# Recognizing an aromatic surface on a STAS/SEC14 domain protein

An exposed patch of large hydrophobic side chains poses a problem of fit: a partner must cover it closely while accommodating the polar groups around it. The target here was a STAS/SEC14 domain-containing protein from Flavobacteriaceae, whose site placed phenylalanines and leucines beside amides and positive charges.

Target sequence: MIKVEDTPFFNDVLKIFNYPFGKLYIFSGFVISEIGEGVVLSWDNAKQMVEDVEGFLGTNGKDLVYISNRINSYSVVPQDWLKYFKLNYGLKAYFVVTAANKGSFNITFEKLFFRSKIKTFTCLVEAVNKAKTRKQEVA

Starting minibinder, 93 residues: FHTVKKIMKFIRQFNEAIDKISSDPKVRETILAKTYDGIVELYLIGQRILRTGIETKEDDKQVNKTMKLLAKQLIKIAKEYGAAGEVIEVFNN

The predicted pose of the binder on its target:
Amino acid sequence: MIKVEDTPFFNDVLKIFNYPFGKLYIFSGFVISEIGEGVVLSWDNAKQMVEDVEGFLGTNGKDLVYISNRINSYSVVPQDWLKYFKLNYGLKAYFVVTAANKGSFNITFEKLFFRSKIKTFTCLVEAVNKAKTRKQEVA
Amino acid sequence: FHTVKKIMKFIRQFNEAIDKISSDPKVRETILAKTYDGIVELYLIGQRILRTGIETKEDDKQVNKTMKLLAKQLIKIAKEYGAAGEVIEVFNN
């Protein structure tokens, strides 16, 4: 798994938020999260990320592609996760980057709470290239 | 891991069964809220197995018990919507 910092597109980053629970990288039209190993992601964590994105961009996330780069193992409380997905109803797309056999457990539960698009990738660069195409298509 | 794969198959079936009950997002949310405890238990067992690499017979027994309870719960809800037969069929596949 490749980190955002080790990618050819890292120089395009607009803002990095560092949290005790992970990092959030803001780009034009998409954001990438990297949650820490063993983190139990809470609604308070997710809400802080949403507020920081909206505060930096000056708009809601309606036209934003969210990319979860799952380089580490972490968990989400399902009830808090449902709240997170409801607030994300305005996202353009939700992408997950994970190892081929590693991410399917969490994604199975995420699809239970989301009825909208979740697209999976094994390559972060491929996900970013797709996000850039989707931003252009919408604009 | 056998138990993790079993959990995943069941959750996919559970998701499909909810769609047989209703396409209304509000109904879906209500069902998920009512079945929350069982879904959380399955998630936490599976996550622990994946994190530790340790899968026990006790995990498998508890997962079987919880899956049975969740299926019964969902079938009971499905009866209220006239969809019990469809839900039972999903779990039999």
């Amino acid at each position: 798994m490749i980190k955002v910092e080790d990618t050819p597109f890292f120089n395009d980053v607009l803002k990095i938020f560092n949290y005790p629970f992970g990092k959030l990288y803001i780009f034009s039209g998409f954001v990438i999260s990297e949650i820490g190993e063993g983190v139990v992601l809470s609604w308070d964590n997710a809400k802080q990320m949403v507020e920081d994105v909206e505060g930096f961009l000056g708009t809601n996330g309606k036209d934003l592609v969210y990319i979860s780069n799952r380089i580490n193992s972490y968990s989400v409380v399902p009830q808090d996760w449902l709240k997170y997905f409801k607030l994300n109803y305005g996202l353009k797309a939700y992408f997950v980057v994970t190892a081929a056999n590693k991410g399917s457990f969490n994604i199975t539960f995420e699809k239970l709470f989301f009825r909208s698009k979740i697209k999976t990738f094994t390559c972060l660069v491929e996900a970013v290239n797709k996000a850039k195409t989707r931003k252009q298509e919408v604009a | 891991f056998h138990t993790v794969k079993k959990i995943m198959k069941f959750i996919r079936q559970f998701n499909e069964a909810i769609d047989k009950i209703s396409s209304d997002p509000k109904v879906r949310e209500t069902i998920l809220a009512k079945t929350y405890d069982g879904i959380v238990e399955l998630y936490l067992i599976g996550q622990r197995i994946l994190r530790t690499g340790i899968e026990t017979k006790e995990d498998d027994k508890q997962v079987n018990k919880t899956m049975k309870l969740l299926a019964k719960q969902l079938i009971k809800i499905a009866k209220e919507y006239g969809a019990a037969g469809e839900v039972i069929e999903v779990f039999n596949n």

The binder's first two helices lay across target residues F105, F109, L112 and F113, with P78, Q79, N106 and R115 nearby. Throughout, residues numbered 50 or below belong to the binder, and higher numbers to the target. Every structure and binding effect was computed rather than measured.

## I to T at position 11, N to D at position 15

On helix 1, I11 packed against T108, F109 and L112, while N15 touched L112 and hydrogen-bonded to the K111 backbone. The mutations were predicted to be neutral, and the starting design remained the running best. T11 kept the same partners and D15 lost the hydrogen bond, suggesting that this bond was dispensable.

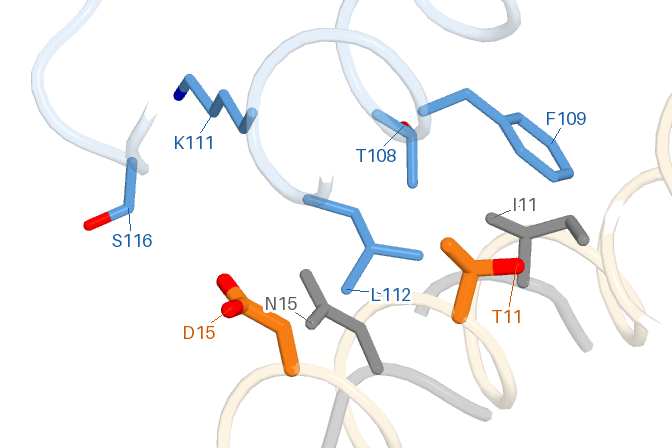
Positions 11 (I to T) and 15 (N to D) near target T108, F109, K111 and L112, with old side chains gray, new ones orange and target residues blue. In every panel, a dashed line is a polar contact in that particular model; the description keeps to bonds found in a majority of the models.

## F to E at position 14, I to F at 39, Q to W at 47

F14 grazed L112, I39 rested on F109 and L112, and Q47 touched F105 and hydrogen-bonded to N106. Predicted affinity fell sharply. No reliable binding arrangement emerged, so crowding by the new rings could not be separated from the new charge.

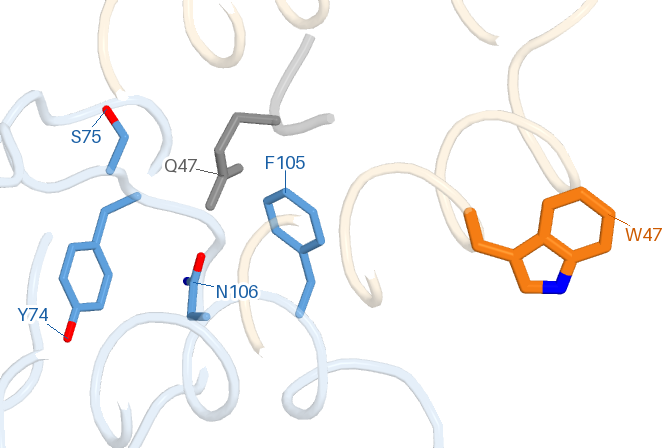
Q to W at position 47, overlaid on the earlier pose, with target S75, F105 and N106.

## R to S at position 12, P to E at position 25

R12 only brushed T108, and P25 had no consistent partner. In silico, the mutant matched the running best and was not kept. E25 formed a salt bridge with R115, but exposed ion pairs often gain little in competition with water.

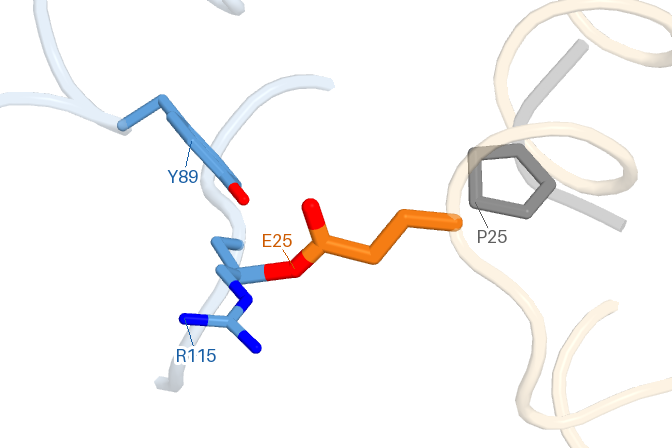
P to E at position 25 beside target Y89 and R115.

## N to L at position 15, L to K at position 50

N15 bonded to the K111 backbone, and L50 lay against F105. The modelled interface held level, leaving the running best unchanged. L15 packed on K111 and L112, while K50 still touched F105, probably through its hydrocarbon stem.

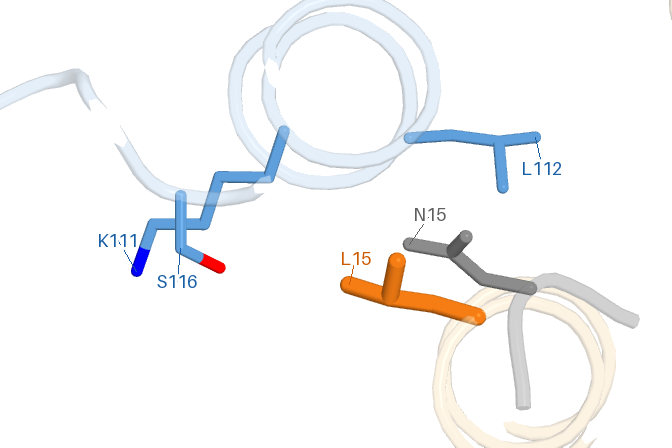
N to L at position 15 beside target K111 and L112.

## M to E at position 8, Y to L at 36, Q to M at 47

M8 covered S104 and F105, Y36 leaned on Q79, and Q47 contacted F105 and N106. The mutant was predicted to bind far worse and could not be placed with confidence. A carboxylate beside F105, or removal of the amide that bonded to N106, may have contributed.

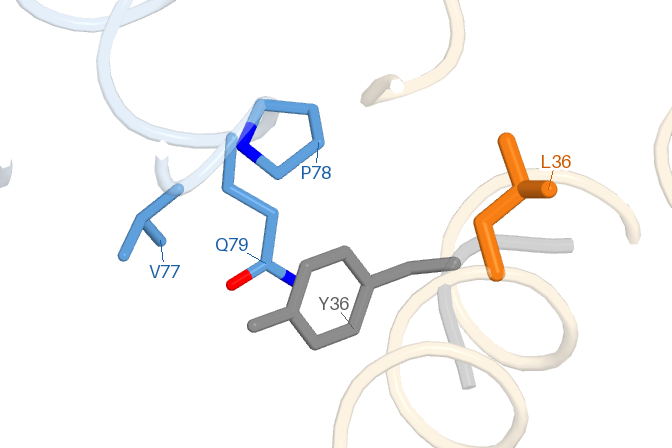
Y to L at position 36 near target V77, P78 and Q79.

## I to F at position 7, M to S at 8, G to V at 46

All three original residues met F105, G46 only faintly, and I7 also reached F109. The combination was predicted to be strongly deleterious, with no dependable pose. Redistributing so much volume around F105 plausibly spoiled the fit.

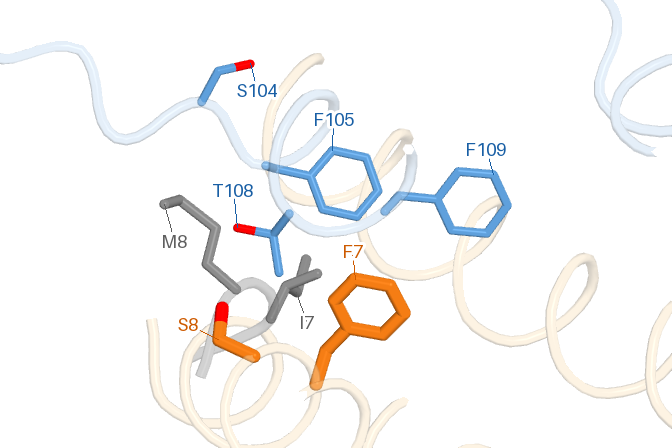
Positions 7 (I to F) and 8 (M to S) with target S104, F105, T108 and F109.

## I to V at position 11, R to Q at position 28

I11 sat against T108, F109 and L112. R28, on helix 2, bonded to the L112 backbone but lay close to the like-charged R115. Predicted affinity rose, and this mutant became the running best. V11 retained its partners, Q28 and N15 hydrogen-bonded to R115, L32 reached F85, and I39 reached F113. Relief of repulsion may have helped, although neither mutation was tested alone.

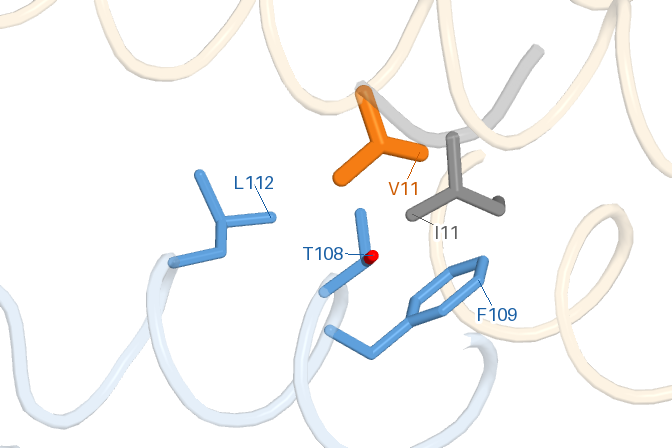
I to V at position 11 against target T108, F109 and L112.

## A to P at position 33, G to A at position 46

A33 lightly touched L82, as G46 did F105. The modelled interface deteriorated, and the pair was dropped. A46 packed on F105, but V4 and I7 lost that ring and V11 lost L112. The added methyl may have displaced helix 1, or proline may have distorted helix 2.

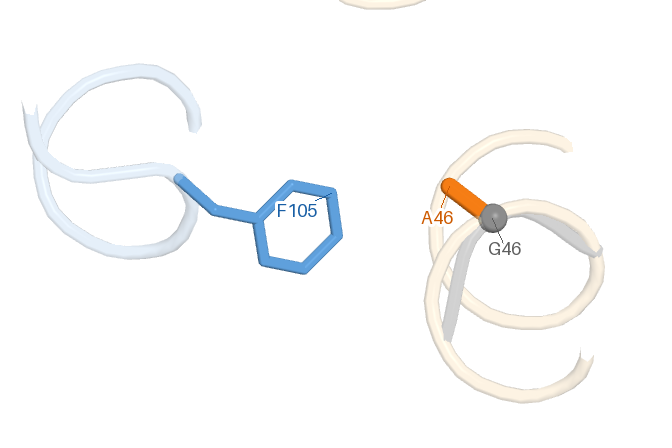
G to A at position 46 near target F105, with the old binder overlaid on the new pose.

## Q to D at position 28, Y to R at 36, L to M at 44

Q28 bonded to R115, and L44 touched P78. Y36 now packed on Q79, L82 and F113 and bonded to the backbone from P78 to D80. The set was predicted to be neutral and was not adopted. D28 paired with R115, M44 stayed on P78, and R36 made only glancing contact, so gains and losses may have cancelled.

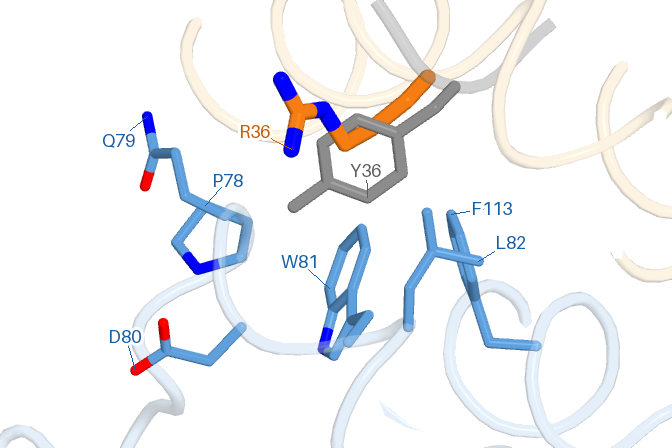
Y to R at position 36 with target P78, Q79, L82 and F113.

## Y to I at position 36, Y to N at position 43

Y36 spanned Q79, L82 and F113, while Y43 contacted P78, W81, F105 and F109 and hydrogen-bonded to N106. The mutant outperformed in silico and became the running best. I36 packed on L82 and F113, N43 on W81 and F109, and I39 gained W81. Smaller side chains perhaps let helix 2 settle more comfortably, despite the lost hydrogen bonds.

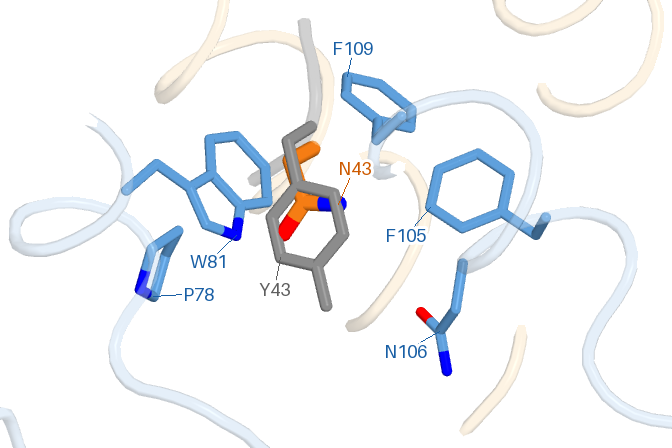
Y to N at position 43 among target P78, W81, F105, N106 and F109.

## D to Y at position 19, E to I at position 29

D19 formed a salt bridge with R115, and E29 formed one with K86 while touching F85. Predicted affinity fell, so both mutations were discarded. Y19 still bonded to R115 and I29 still touched F85, but the ion pairs were gone. This basic edge probably favored some acidic partner.

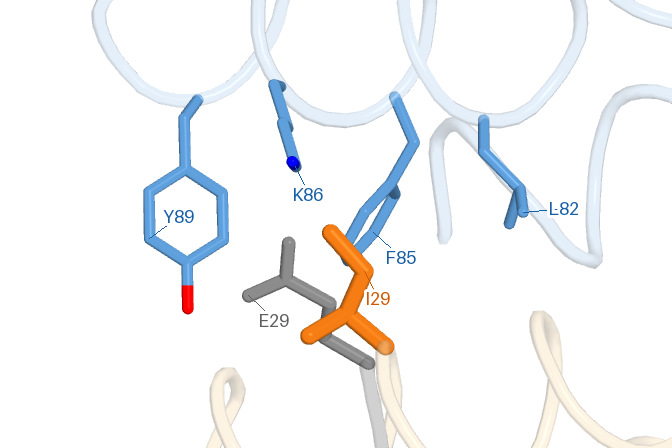
E to I at position 29 near target F85 and K86.

## T to I at position 3, Q to R at 28, I to M at 36

T3 had no regular target contact, Q28 bonded to R115, and I36 packed on L82 and F113. This mutant underperformed in silico and was set aside. M36 kept the same partners, and R28 bonded to the L112 backbone. However, R28 again approached R115, which lost its contacts with N15 and I18, so repulsion was a possible cause.

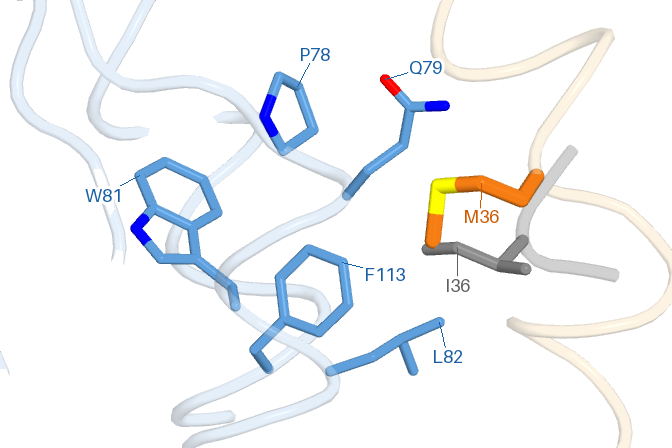
I to M at position 36 with target Q79, L82 and F113.

## E to P at position 29, Q to Y at position 47

E29 paired with K86, and Q47 rested on F105. The mutant was predicted to bind much worse, and its placement was uncertain. Proline removed a charge and a helical backbone NH, while tyrosine added bulk near F105; either could have been responsible.

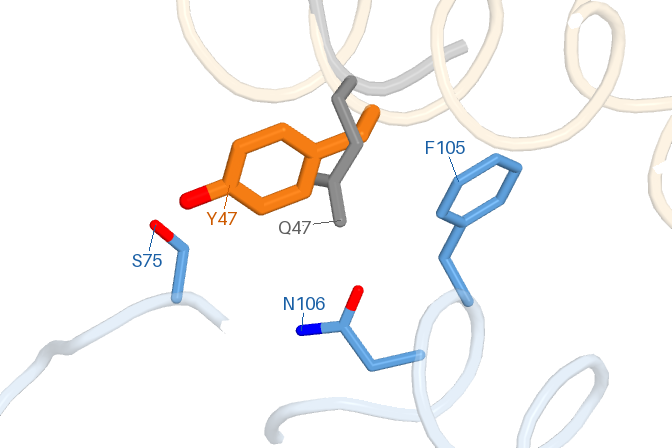
Q to Y at position 47, superimposed on the earlier pose, with target S75, F105 and N106.

## E to Q at position 29, I to A at 36, L to I at 42

E29 engaged F85 and K86, I36 covered L82 and F113, and L42 met F109. Predicted affinity dropped steeply, with no trustworthy pose. Although modest individually, the changes removed an ion pair and altered hydrophobic packing at once, which may have been too much.

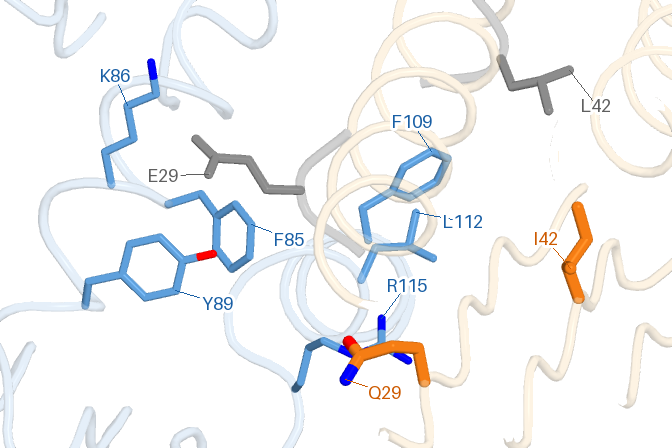
Positions 29 (E to Q) and 42 (L to I), overlaid on the earlier pose, with target F85, K86, F109 and R115.

## F to N at position 1, Q to R at 28, I to M at 36

F1, in the terminal loop, had no lasting target contact. Q28 bonded to R115, and I36 lay on L82 and F113. The modelled interface improved, giving a new running best. R28 bonded to the L112 backbone without crowding R115, which now paired with E29. M36 packed on Q79 and F113, N43 reached P78, and Q47 bonded to S75.

The same mutations at 28 and 36 had fared worse alongside I3. Since neither N1 nor I3 steadily touched the target, their contacts did not explain the reversal.

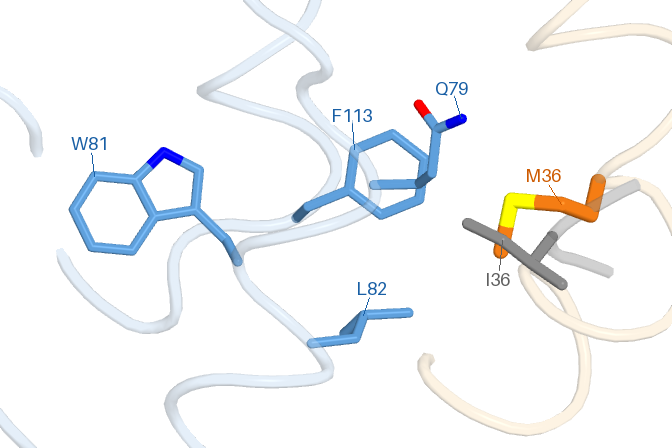
I to M at position 36 beside target Q79, W81, L82 and F113.

## M to W at position 36, L to V at position 50

M36 bridged Q79 and F113, and L50 touched F105. The pair was predicted to be highly deleterious. V50 retained F105, but W36 exchanged F113 for L82. I39 also lost F113, and R115 lost E29 and lay close to R28. The rigid indole may have shifted helix 2.

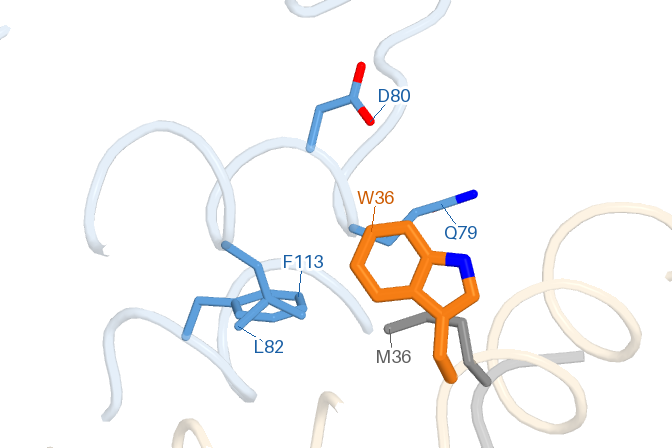
M to W at position 36 with target Q79, D80, L82 and F113.

## R to M at position 12, L to F at 32, M to H at 36

R12 skimmed T108, L32 packed on L112 and F113, and M36 on Q79 and F113. The modelled interface deteriorated badly. M12 stayed peripheral and F32 added L82, but both H36 and I39 lost F113, and the E29 salt bridge broke. Rings seemed to fit this stretch less well than the aliphatic chains they replaced.

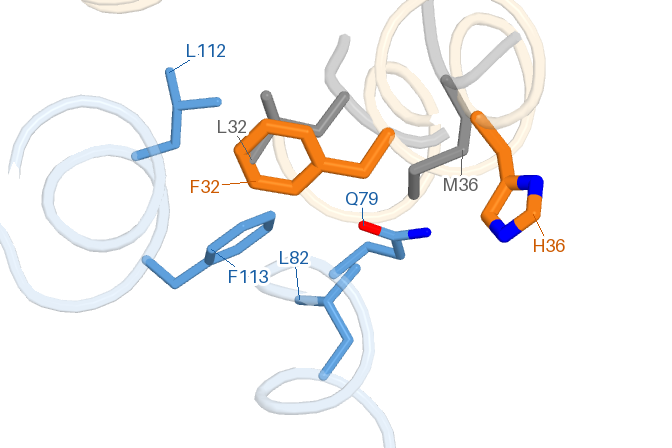
Positions 32 (L to F) and 36 (M to H) with target Q79, L82, L112 and F113.

## I to F at position 7, L to W at position 42

I7 touched F105 and F109, and L42 packed on F109. The mutant underperformed by a wide margin in silico. F7, W42 and V11 all lacked contact with F109, M8 lost F105, and E29 lost R115. The larger side chains probably obstructed the space that received the target's rings.

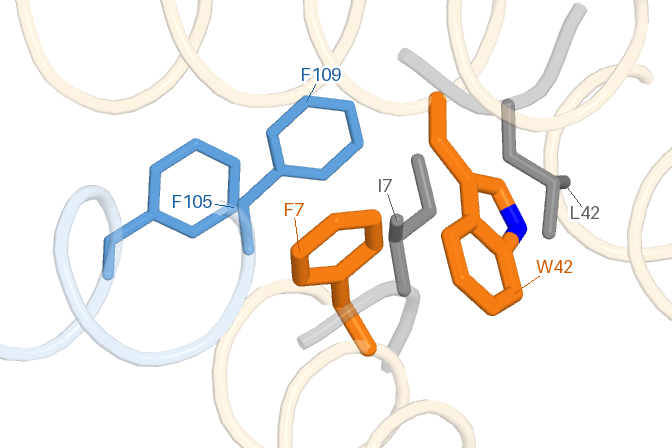
Positions 7 (I to F) and 42 (L to W) with target F105 and F109.

## What the target asked of a binder

The best design overall carried N1, V11, M36 and N43, with position 28 restored to R. It had a confidently modelled interface and was predicted to bind far better than the start.

Final sequence: NHTVKKIMKFVRQFNEAIDKISSDPKVRETILAKTMDGIVELNLIGQRILRTGIETKEDDKQVNKTMKLLAKQLIKIAKEYGAAGEVIEVFNN

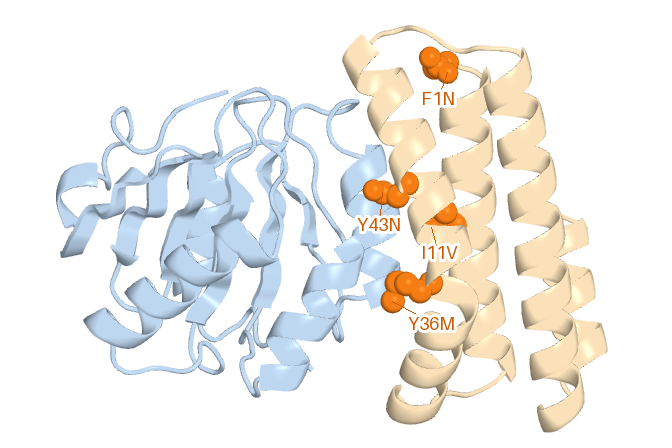
The final complex, with the target pale blue, the binder pale orange and side chains differing from the start as orange spheres.

The predictions favored an aliphatic cradle for the target's rings. Binder V4, I7, M8 and L50 surrounded F105, while I7, V11, I39 and L42 met F109. L32 and I39 covered L112 and F113, helped at F113 by M or I at position 36.

At the margins, they favored a compact N43 near P78 and F109, Q47 bonding to S75 and N106, and an acidic E29 facing K86 or R115. Position 28 accepted Q or D, and R did best when clear of R115. Positions 12, 15, 25 and 50 showed some tolerance.

The predictions argued against new aromatic bulk at 7, 32, 36, 39, 42 or 47, proline at 29 or 33, and replacing M8, G46 or Q47. Because mutations always came in groups, these cautions applied more firmly to the combinations than to any single residue.